The binder covers a surface of the dehydratase medium subunit built mostly from loops, with parts of strands and helices alongside. Aliphatic and aromatic side chains lie there among charged ones. The binder is a nanobody of 118 residues, with three variable loops, CDR1 to CDR3, on a supporting framework.

Target sequence: MEGSNTVIDNRPSVKVFYDCDHLSEADFVSVLLGIEEEGIPYDVQAEHCSSVLELAHNASLNSRLGVGVGISKEGIVLQHEKLDKAAPLFKIKLYQTELFRKIGANAARLVKKMPFKVLD

Starting nanobody: EVQLVESGGGLVQPGGSLTLSCAASGFTSDAPMMAWYRQAPGKKRELVAAIIDDIGPLYMDSVKGRFTISRDNAKNSVYLQMNSLRAEDTAVYYCARGGYRGRGPPSWGQGTLVTVSS

The two are predicted to dock like this:
């Protein structure tokens, strides 16, 4: 079967893992915009997991940049692979939609070692 | 069990400086992260600065260039040098140690109060 145009994308990226049983990408697009506007590659992966801490931890371990974002009904967590699953760097609630773009930007800023935007 | 004790807070004029210290007691294994958080009246506790193993120090925008975090693993201590203090820096400051297996956020001490007032 010739004619496949499949491209294997193995670039280093921030990983965004989300609970696809309860959420869709439309629910957190502003997080992705935050990462994109800071100029860091990201990939989104659907998971069957409701634990935001587990999602973020696993995303960070899957990331060649060591940075993961977890998203579930429990909230949004930004994590680094070196940090304990139970002690993430940032956590916000899903109702804090005004912070989505900022936590996404902070994921990229963690990669770039730039100062974090305030999340209040 | 590890206990964290913050010290060095006080009353200071705007533009002034303070050095906060945090001593950890108990088992002395290195933690991958140590951090300072603060809580102003009526606000939620927020990150100020963190020091993570291979990444080095990270700061919030609001304190970058004014605050410096450092650690001394031999003394199991973390420090926060605060310069050019502003009224909005008024808060109770808490240190935190990452790497614990547990539920929720790191353990907190009583904190140390910093008041910036003219």
């Amino acid at each position: 079967m010739e004619g496949s145009n499949t491209v294997i994308d193995n670039r280093p990226s921030v990983k965004v893992f989300y609970d696809c049983d309860h959420l869709s990408e439309a629910d957190f697009v502003s997080v992705l915009l935050g990462i994109e506007e800071e100029g860091i590659p990201y990939d989104v992966q659907a998971e069957h997991c409701s634990s935001v801490l587990e999602l973020a931890h696993n995303a960070s371990l899957n990331s060649r940049l060591g940075v993961g974002v977890g998203i579930s009904k429990e909230g949004i967590v930004l994590q680094h692979e070196k940090l304990d699953k139970a002690a993430p760097l940032f956590k916000i609630k899903l109702y804090q939609t005004e912070l989505f773009r900022k936590i996404g930007a902070n994921a990229a800023r963690l990669v770039k070692k730039m100062p974090f935007k305030v999340l209040d | 069990e590890v206990q964290l004790v913050e010290s060095g807070g006080g009353l200071v004029q705007p533009g002034g400086s303070l050095t906060l210290s945090c001593a950890a007691s108990g088992f002395t294994s290195d933690a991958p992260m140590m951090a300072w958080y603060r809580q102003a009246p009526g606000k939620k506790r927020e990150l100020v600065a963190a020091i993570i193993d291979d990444i080095g120090p990270l700061y919030m925008d609001s304190v970058k260039g004014r605050f410096t975090i450092s650690r001394d693993n031999a003394k199991n201590s973390v420090y926060l040098q605060m310069n050019s203090l502003r009224a909005e820096d008024t808060a109770v400051y808490y240190c935190a140690r990452g790497g614990y297996r547990g539920r929720g956020p790191p353990s907190w001490g009583q904190g140390t109060l910093v008041t910036v007032s003219s």

All structures and effects on binding described here are computed predictions, not laboratory measurements. Numbering runs sequentially along each chain and follows no antibody scheme. Each variant is made from the template, the best nanobody so far. The first template, the starting sequence, has no reliably predicted position on the target.

## I55Q and Y59M

With I55Q and Y59M, affinity for the target will probably decrease. In CDR2, a branched hydrocarbon becomes a polar amide and an aromatic ring becomes a flexible thioether. Neither design is placed reliably, so contacts cannot explain the decline. Both mutations are dropped.

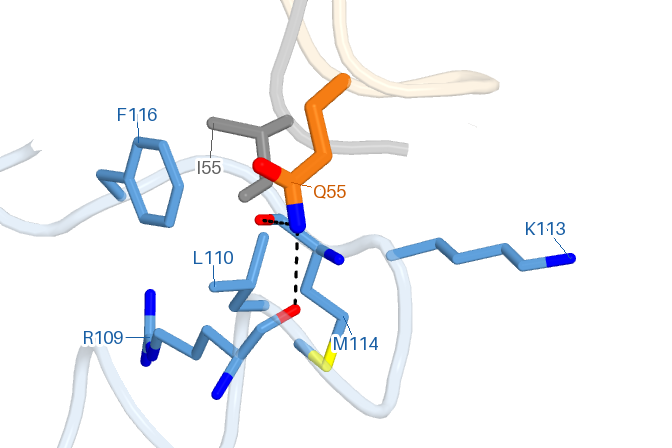
I55Q near target Arg109, Leu110, Lys113, Met114 and Phe116, with the old binder overlaid on the new pose, the old side chain gray, the new orange and target residues blue. Dashes in these pictures mark polar contacts in a single prediction; only those that persist from model to model count as bonds in the text.

## D54I and R101K

Following D54I and R101K, the binder is predicted to bind more weakly. CDR2 trades an acid for a hydrophobic group, while CDR3 keeps its positive charge on a different side chain. The pose remains uncertain, and the template stands.

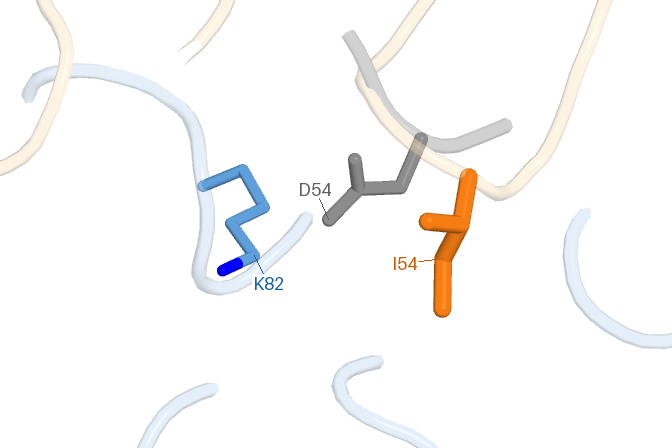
D54I beside target Lys82.

## P32N and G104W

The binder bearing P32N and G104W is expected to underperform the template. CDR1 loses a rigid proline and CDR3 a flexible glycine. Either change could reshape a loop, but no dependable structure shows this, and neither is kept.

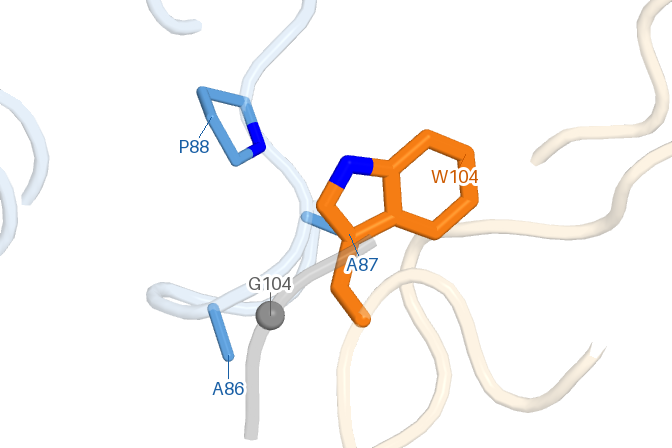
G104W near target Ala86, Ala87 and Pro88, with the old binder overlaid on the new pose.

## I52E and Y100N

The I52E and Y100N variant's modelled grip is looser than before. Polar groups replace an aliphatic side chain in CDR2 and an aromatic one in CDR3. The binder still finds no definite site, and the pair is discarded.

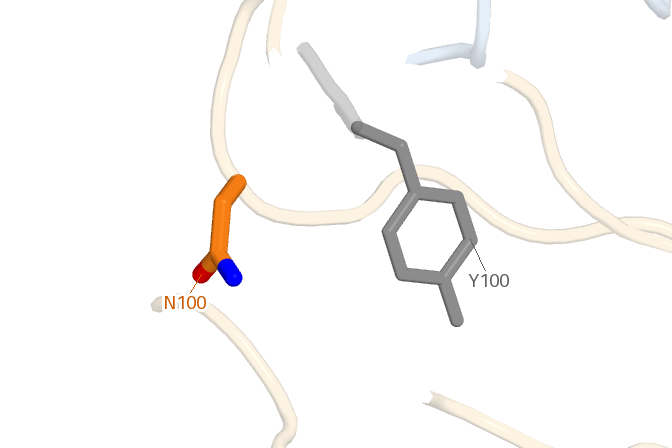
Y100N, with the old binder overlaid on the new pose and no target residue near enough to draw.

## I52M

With I52M alone, affinity is likely to fall. Methionine keeps this CDR2 position hydrophobic, so isoleucine's branched shape may matter, although there are no trustworthy contacts to confirm it. The binder retains Ile52.

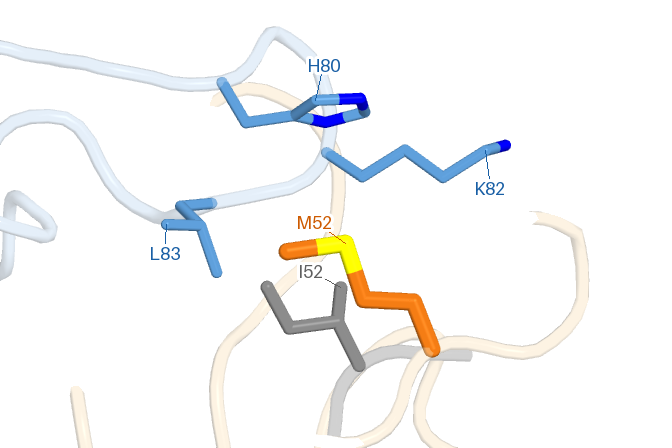
I52M near target His80, Lys82 and Leu83.

## I55Q and P105I

Following I55Q and P105I, predicted binding is about as strong as before. The CDR2 glutamine now accompanies the loss of a CDR3 proline. With the pose unresolved, two neutral mutations cannot be told from two that cancel. The template is unchanged.

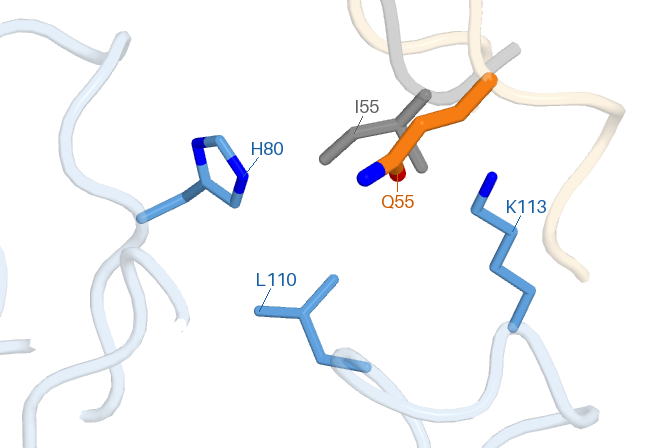
I55Q among target His80, Leu110 and Lys113.

## Y100N and P106F

The binder bearing Y100N and P106F is predicted to perform like the template. This CDR3 variant does take up a definite position: its Phe106 rests against target Asp84 and Ala87, and its Asn100 grazes target Lys82. These contacts bring no clear advantage, and neither mutation is carried forward.

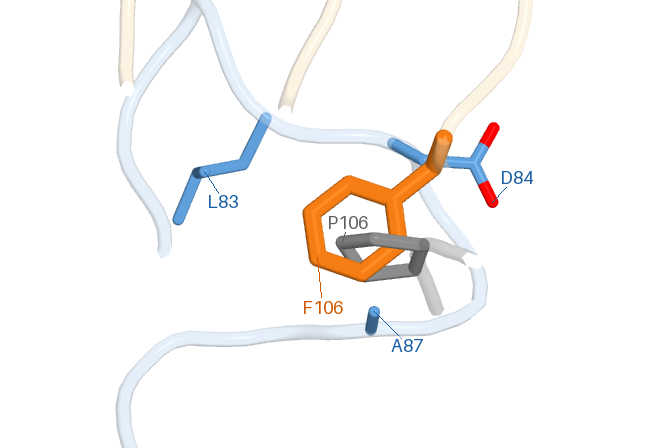
P106F near target Leu83, Asp84 and Ala87, with the old binder overlaid on the new pose.

## G99Y and P106Y

The G99Y and P106Y variant has a looser computed hold on the target. Two large rings replace residues that often set a loop's path, perhaps disturbing CDR3. No reliable pose emerges, and the template stays.

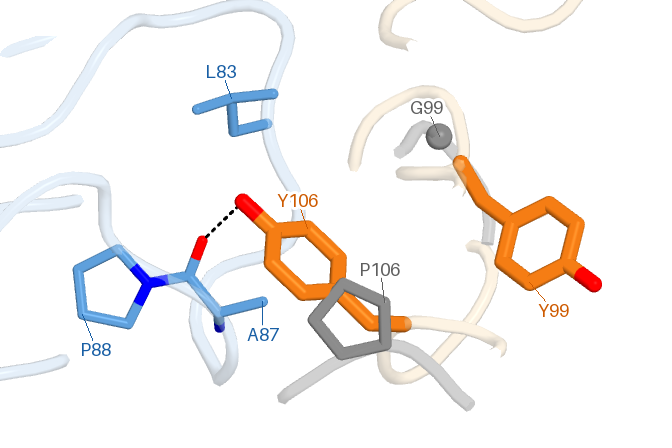
P106Y and G99Y near target Leu83, Ala87 and Pro88, with the old binder overlaid on the new pose.

## A31P and D54G

With A31P and D54G, affinity will probably increase greatly. The binder now has a defined pose, in which Gly54 of CDR2 lightly brushes target Lys82 and Lys113, while Pro31 of CDR1 makes no lasting contact.

So little contact cannot explain so large a gain, especially as an acid might have seemed well suited to two lysines. Proline may stiffen CDR1, or glycine may let CDR2 turn closer to the target, but their contributions cannot be separated. This variant becomes the template.

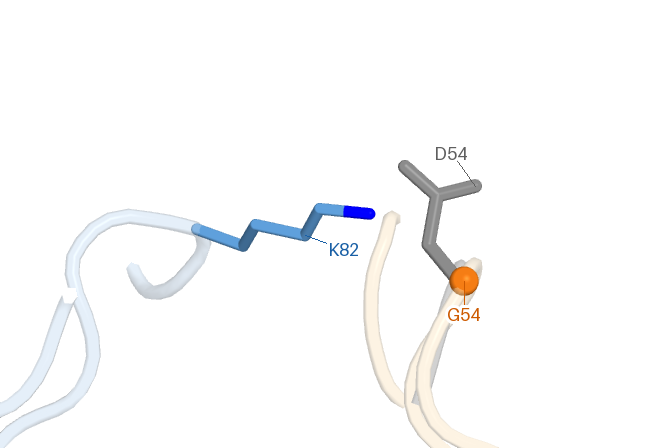
D54G beside target Lys82.

## I55D and Y59W

Following I55D and Y59W, the binder is expected to bind far more weakly. In the template's CDR2, Ile55 lies against target His80 and Lys113, and Tyr59 shares a main-chain hydrogen bond with target Phe116. The variant loses its defined pose. Burying a carboxylate may be costly even near a lysine, or the larger ring may displace the backbone. Both mutations are rejected.

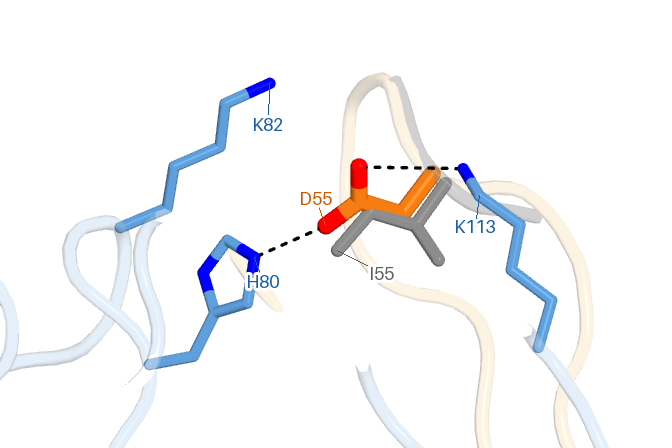
I55D near target His80, Lys82 and Lys113.

## I52D

The binder bearing I52D falls far below the template in predicted binding. Its Ile52 only skims target Lys82, yet with aspartate there the binder can no longer be placed reliably. Since methionine also fared worse, as did glutamate in a pair, isoleucine plausibly supports the shape of CDR2. It is retained.

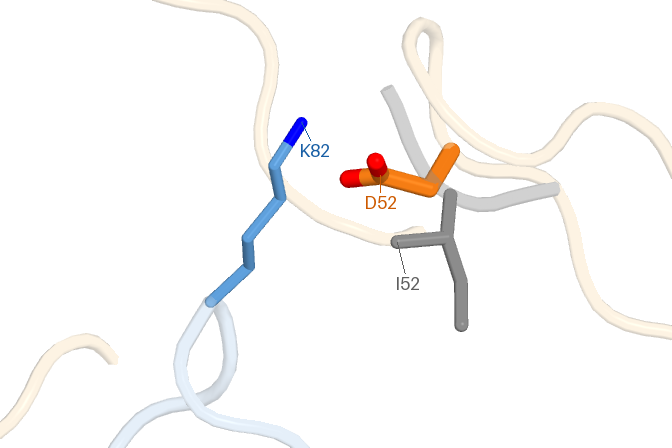
I52D beside target Lys82, with the variant overlaid on the earlier design's pose.

## G98I and R103S

The G98I and R103S variant's predicted grip is tighter than before. In CDR3, Gly98 scarcely reached target Ala87, whereas Ile98 fits against both Leu83 and Ala87, a natural match of nonpolar groups. Binder Arg103 had no steady partner, but Ser103 makes a backbone hydrogen bond to target Asp84.

Elsewhere, binder Pro32 meets target Leu83, binder Asp53 forms a salt bridge with target Lys82, and binder Gly99 pairs its backbone with that of target Asp84. Binder Arg101 leaves target Ala87. Both mutations enter the template.

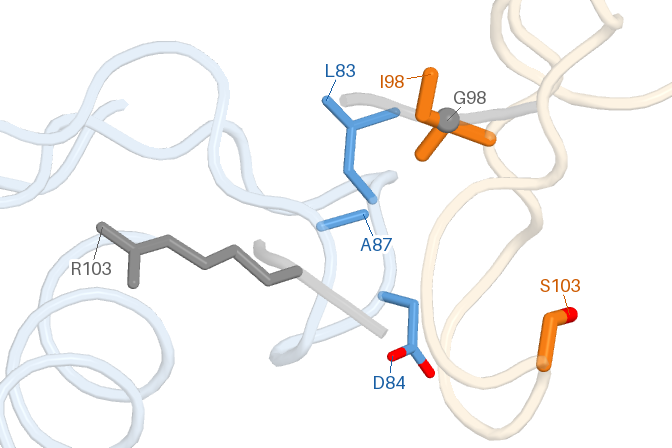
G98I and R103S near target Leu83, Asp84 and Ala87.

## L58M

With L58M, affinity is likely to rise. Leu58 of CDR2 touches target Lys113 and Phe116, and methionine keeps both contacts while adding target Leu110. Its longer, more flexible chain presumably reaches further across this nonpolar patch. The mutation is carried forward.

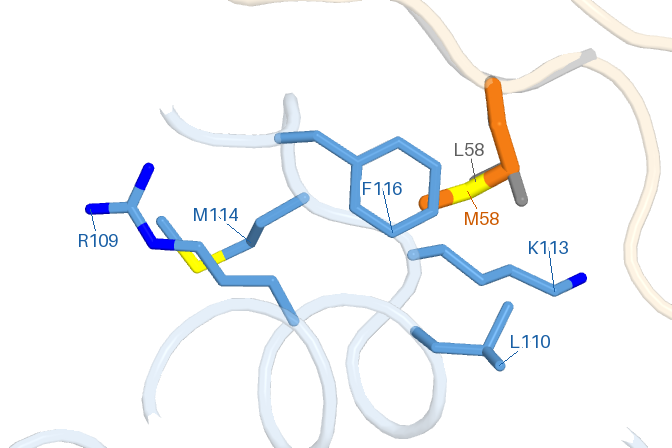
L58M among target Arg109, Leu110, Lys113, Met114 and Phe116.

## I98F

Following I98F, modelled binding is about as strong as before. The ring covers target Leu83 and Ala87 just as isoleucine does, suggesting that this CDR3 position has room for a larger hydrophobic group but gains little from it. The template keeps Ile98.

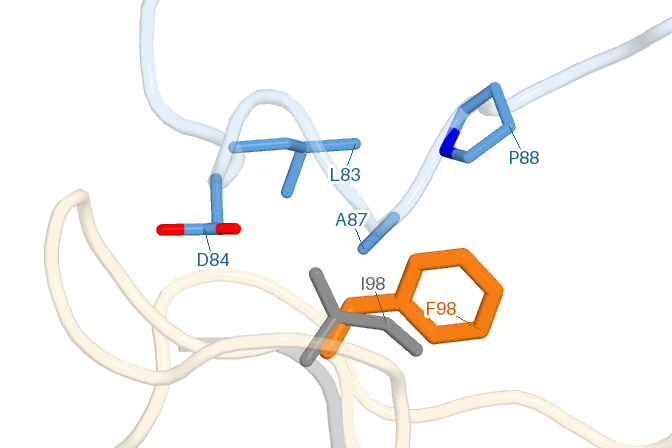
I98F near target Leu83, Asp84, Ala87 and Pro88.

## I98G

The binder bearing I98G is predicted to underperform the template by a wide margin. Glycine gives up target Leu83 and hardly reaches Ala87. Target Lys82 loses its salt bridge with binder Asp53 and its contact with binder Tyr100, and target Asp84 loses its bond to binder Gly99.

Binder Tyr100 instead forms a main-chain hydrogen bond with target Pro88, and binder Arg101 returns to target Ala87. This single reversal suggests that the side chain at 98 holds the surrounding interface in register. Isoleucine stays.

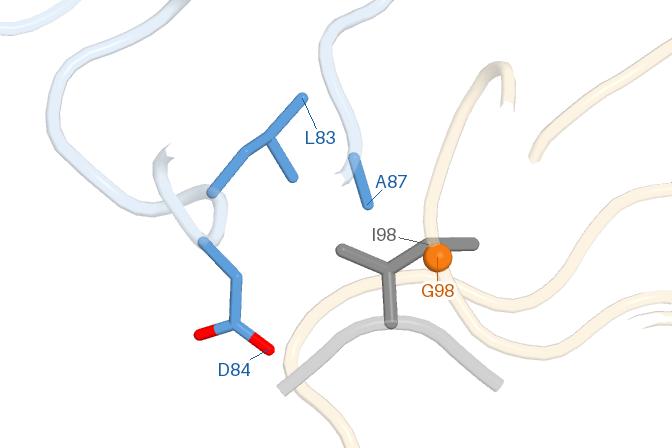
I98G near target Leu83, Asp84 and Ala87.

## I98W

The I98W variant's computed grip is much looser than before. Tryptophan still covers target Leu83 and Ala87 and even adds a hydrogen bond to the Ala87 backbone, while binder Pro105 parts from target Ala86. These contacts alone hardly explain the drop. Since phenylalanine is tolerated, the indole may exceed the room available. The mutation is discarded.

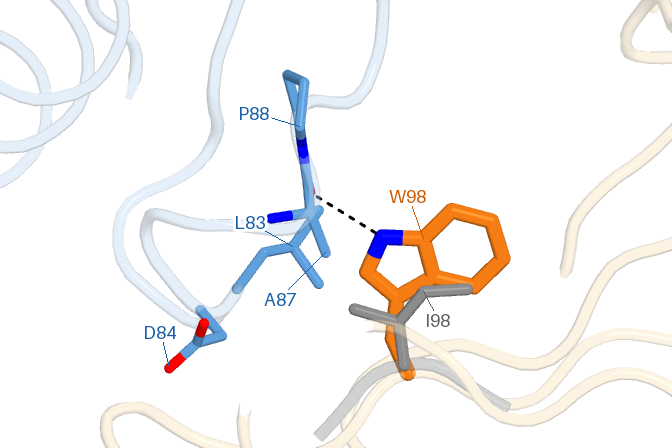
I98W near target Leu83, Asp84, Ala87 and Pro88.

## I55W and G102Y

With I55W and G102Y, affinity will probably fall sharply. Trp55 in CDR2 keeps isoleucine's contacts with target His80, Leu110 and Lys113 and adds a hydrogen bond to the Leu110 backbone. Tyr102 in CDR3 preserves glycine's backbone bond to target Asp84, but binder Pro105 again leaves target Ala86. Either bulky residue could strain the fit, and neither is kept.

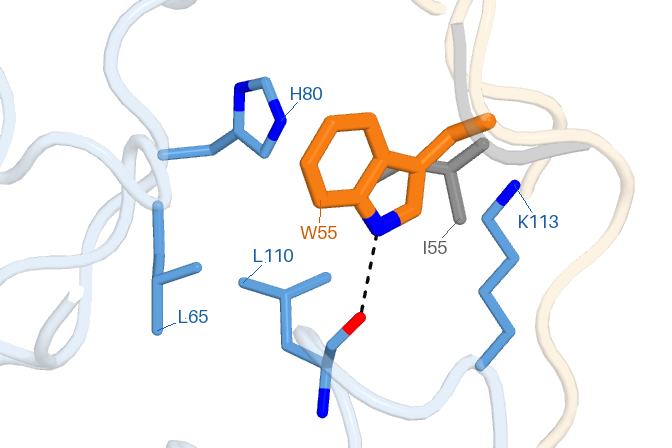
I55W among target Leu65, His80, Leu110 and Lys113.

## R101S

Following R101S, the binder is expected to bind about as strongly as before. Arg101 in CDR3 leans on His57 and Leu61 of a target helix, whereas serine makes only glancing contact with target His57, Lys82 and Asp84. The helix contact therefore seems dispensable. The template is unchanged.

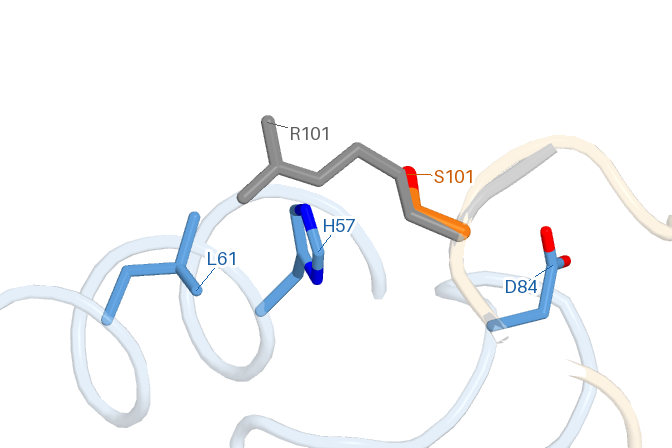
R101S near target His57, Leu61 and Asp84.

## I55V and G99K

The binder bearing I55V and G99K is predicted to match the template. Its Val55 still meets target His80, Leu110 and Lys113, and its Lys99 keeps the main-chain bond to target Asp84, which needs no side-chain atoms.

Binder Ile52 gains contact with target Leu89, and binder Arg101 hydrogen-bonds to the backbones of target Glu81 and Lys82. Binder Asp53 loses its backbone bond to target Lys82, and binder Pro105 loses target Ala86, so that last loss need not by itself signal a poorer design. Neither mutation is adopted.

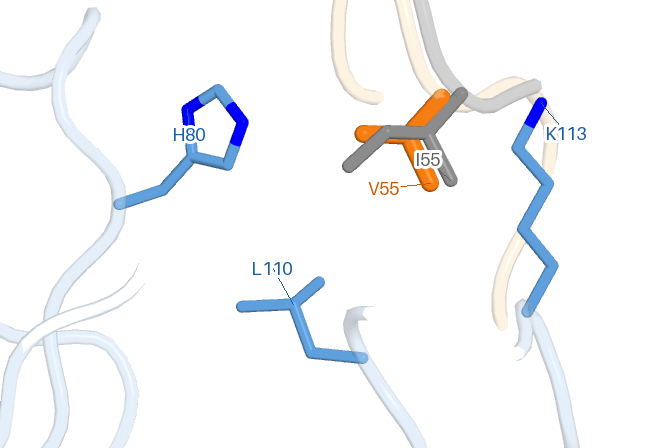
I55V among target His80, Leu110 and Lys113.

## What the target asks of a binder

The best design carries A31P, D54G, L58M, G98I and R103S. It is predicted to bind far better than the starting nanobody, through a confidently modelled interface.

Final nanobody: EVQLVESGGGLVQPGGSLTLSCAASGFTSDPPMMAWYRQAPGKKRELVAAIIDGIGPMYMDSVKGRFTISRDNAKNSVYLQMNSLRAEDTAVYYCARIGYRGSGPPSWGQGTLVTVSS

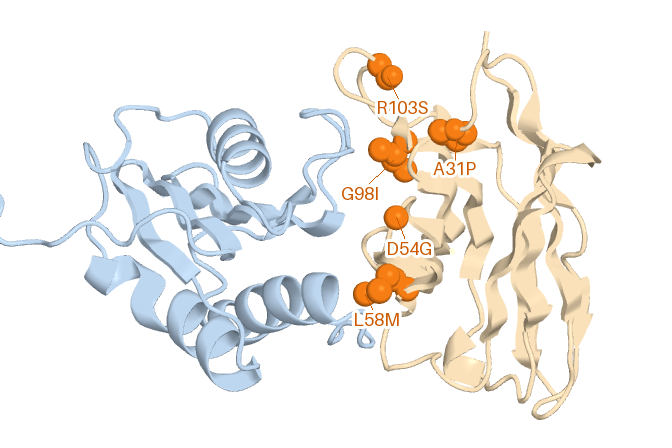
The whole final complex, with the target pale blue, the binder pale orange and side chains that differ from the start as orange spheres.

The predictions favor medium-sized hydrophobic side chains on two patches. Target Leu83 and Ala87 take isoleucine or phenylalanine at binder position 98. Around target Leu110, Lys113 and Phe116, methionine is preferred to leucine at binder position 58, and isoleucine or valine suits position 55. Framework Leu47 and Met60, never varied, extend the nonpolar cover over target Phe90 and Phe116.

Polar contacts appear to set the alignment. Binder Asp53 pairs with target Lys82, CDR3 residues 99 and 102 to 104 make backbone hydrogen bonds with target Asp84, and binder Tyr59 and Asp61 bond to the main chain of target Phe116. The binder's Pro31 and Gly54, as a pair, and its Ile52 are favored despite little direct contact, while position 101 accepts arginine or serine.

The predictions disfavor aspartate or methionine at binder position 52, and glycine or tryptophan at 98. Aspartate and tryptophan at 55 are also suspect, though each was tried only alongside another mutation. On this surface, modelled binding seems to depend more on a well-sized side chain than on an extra hydrogen bond.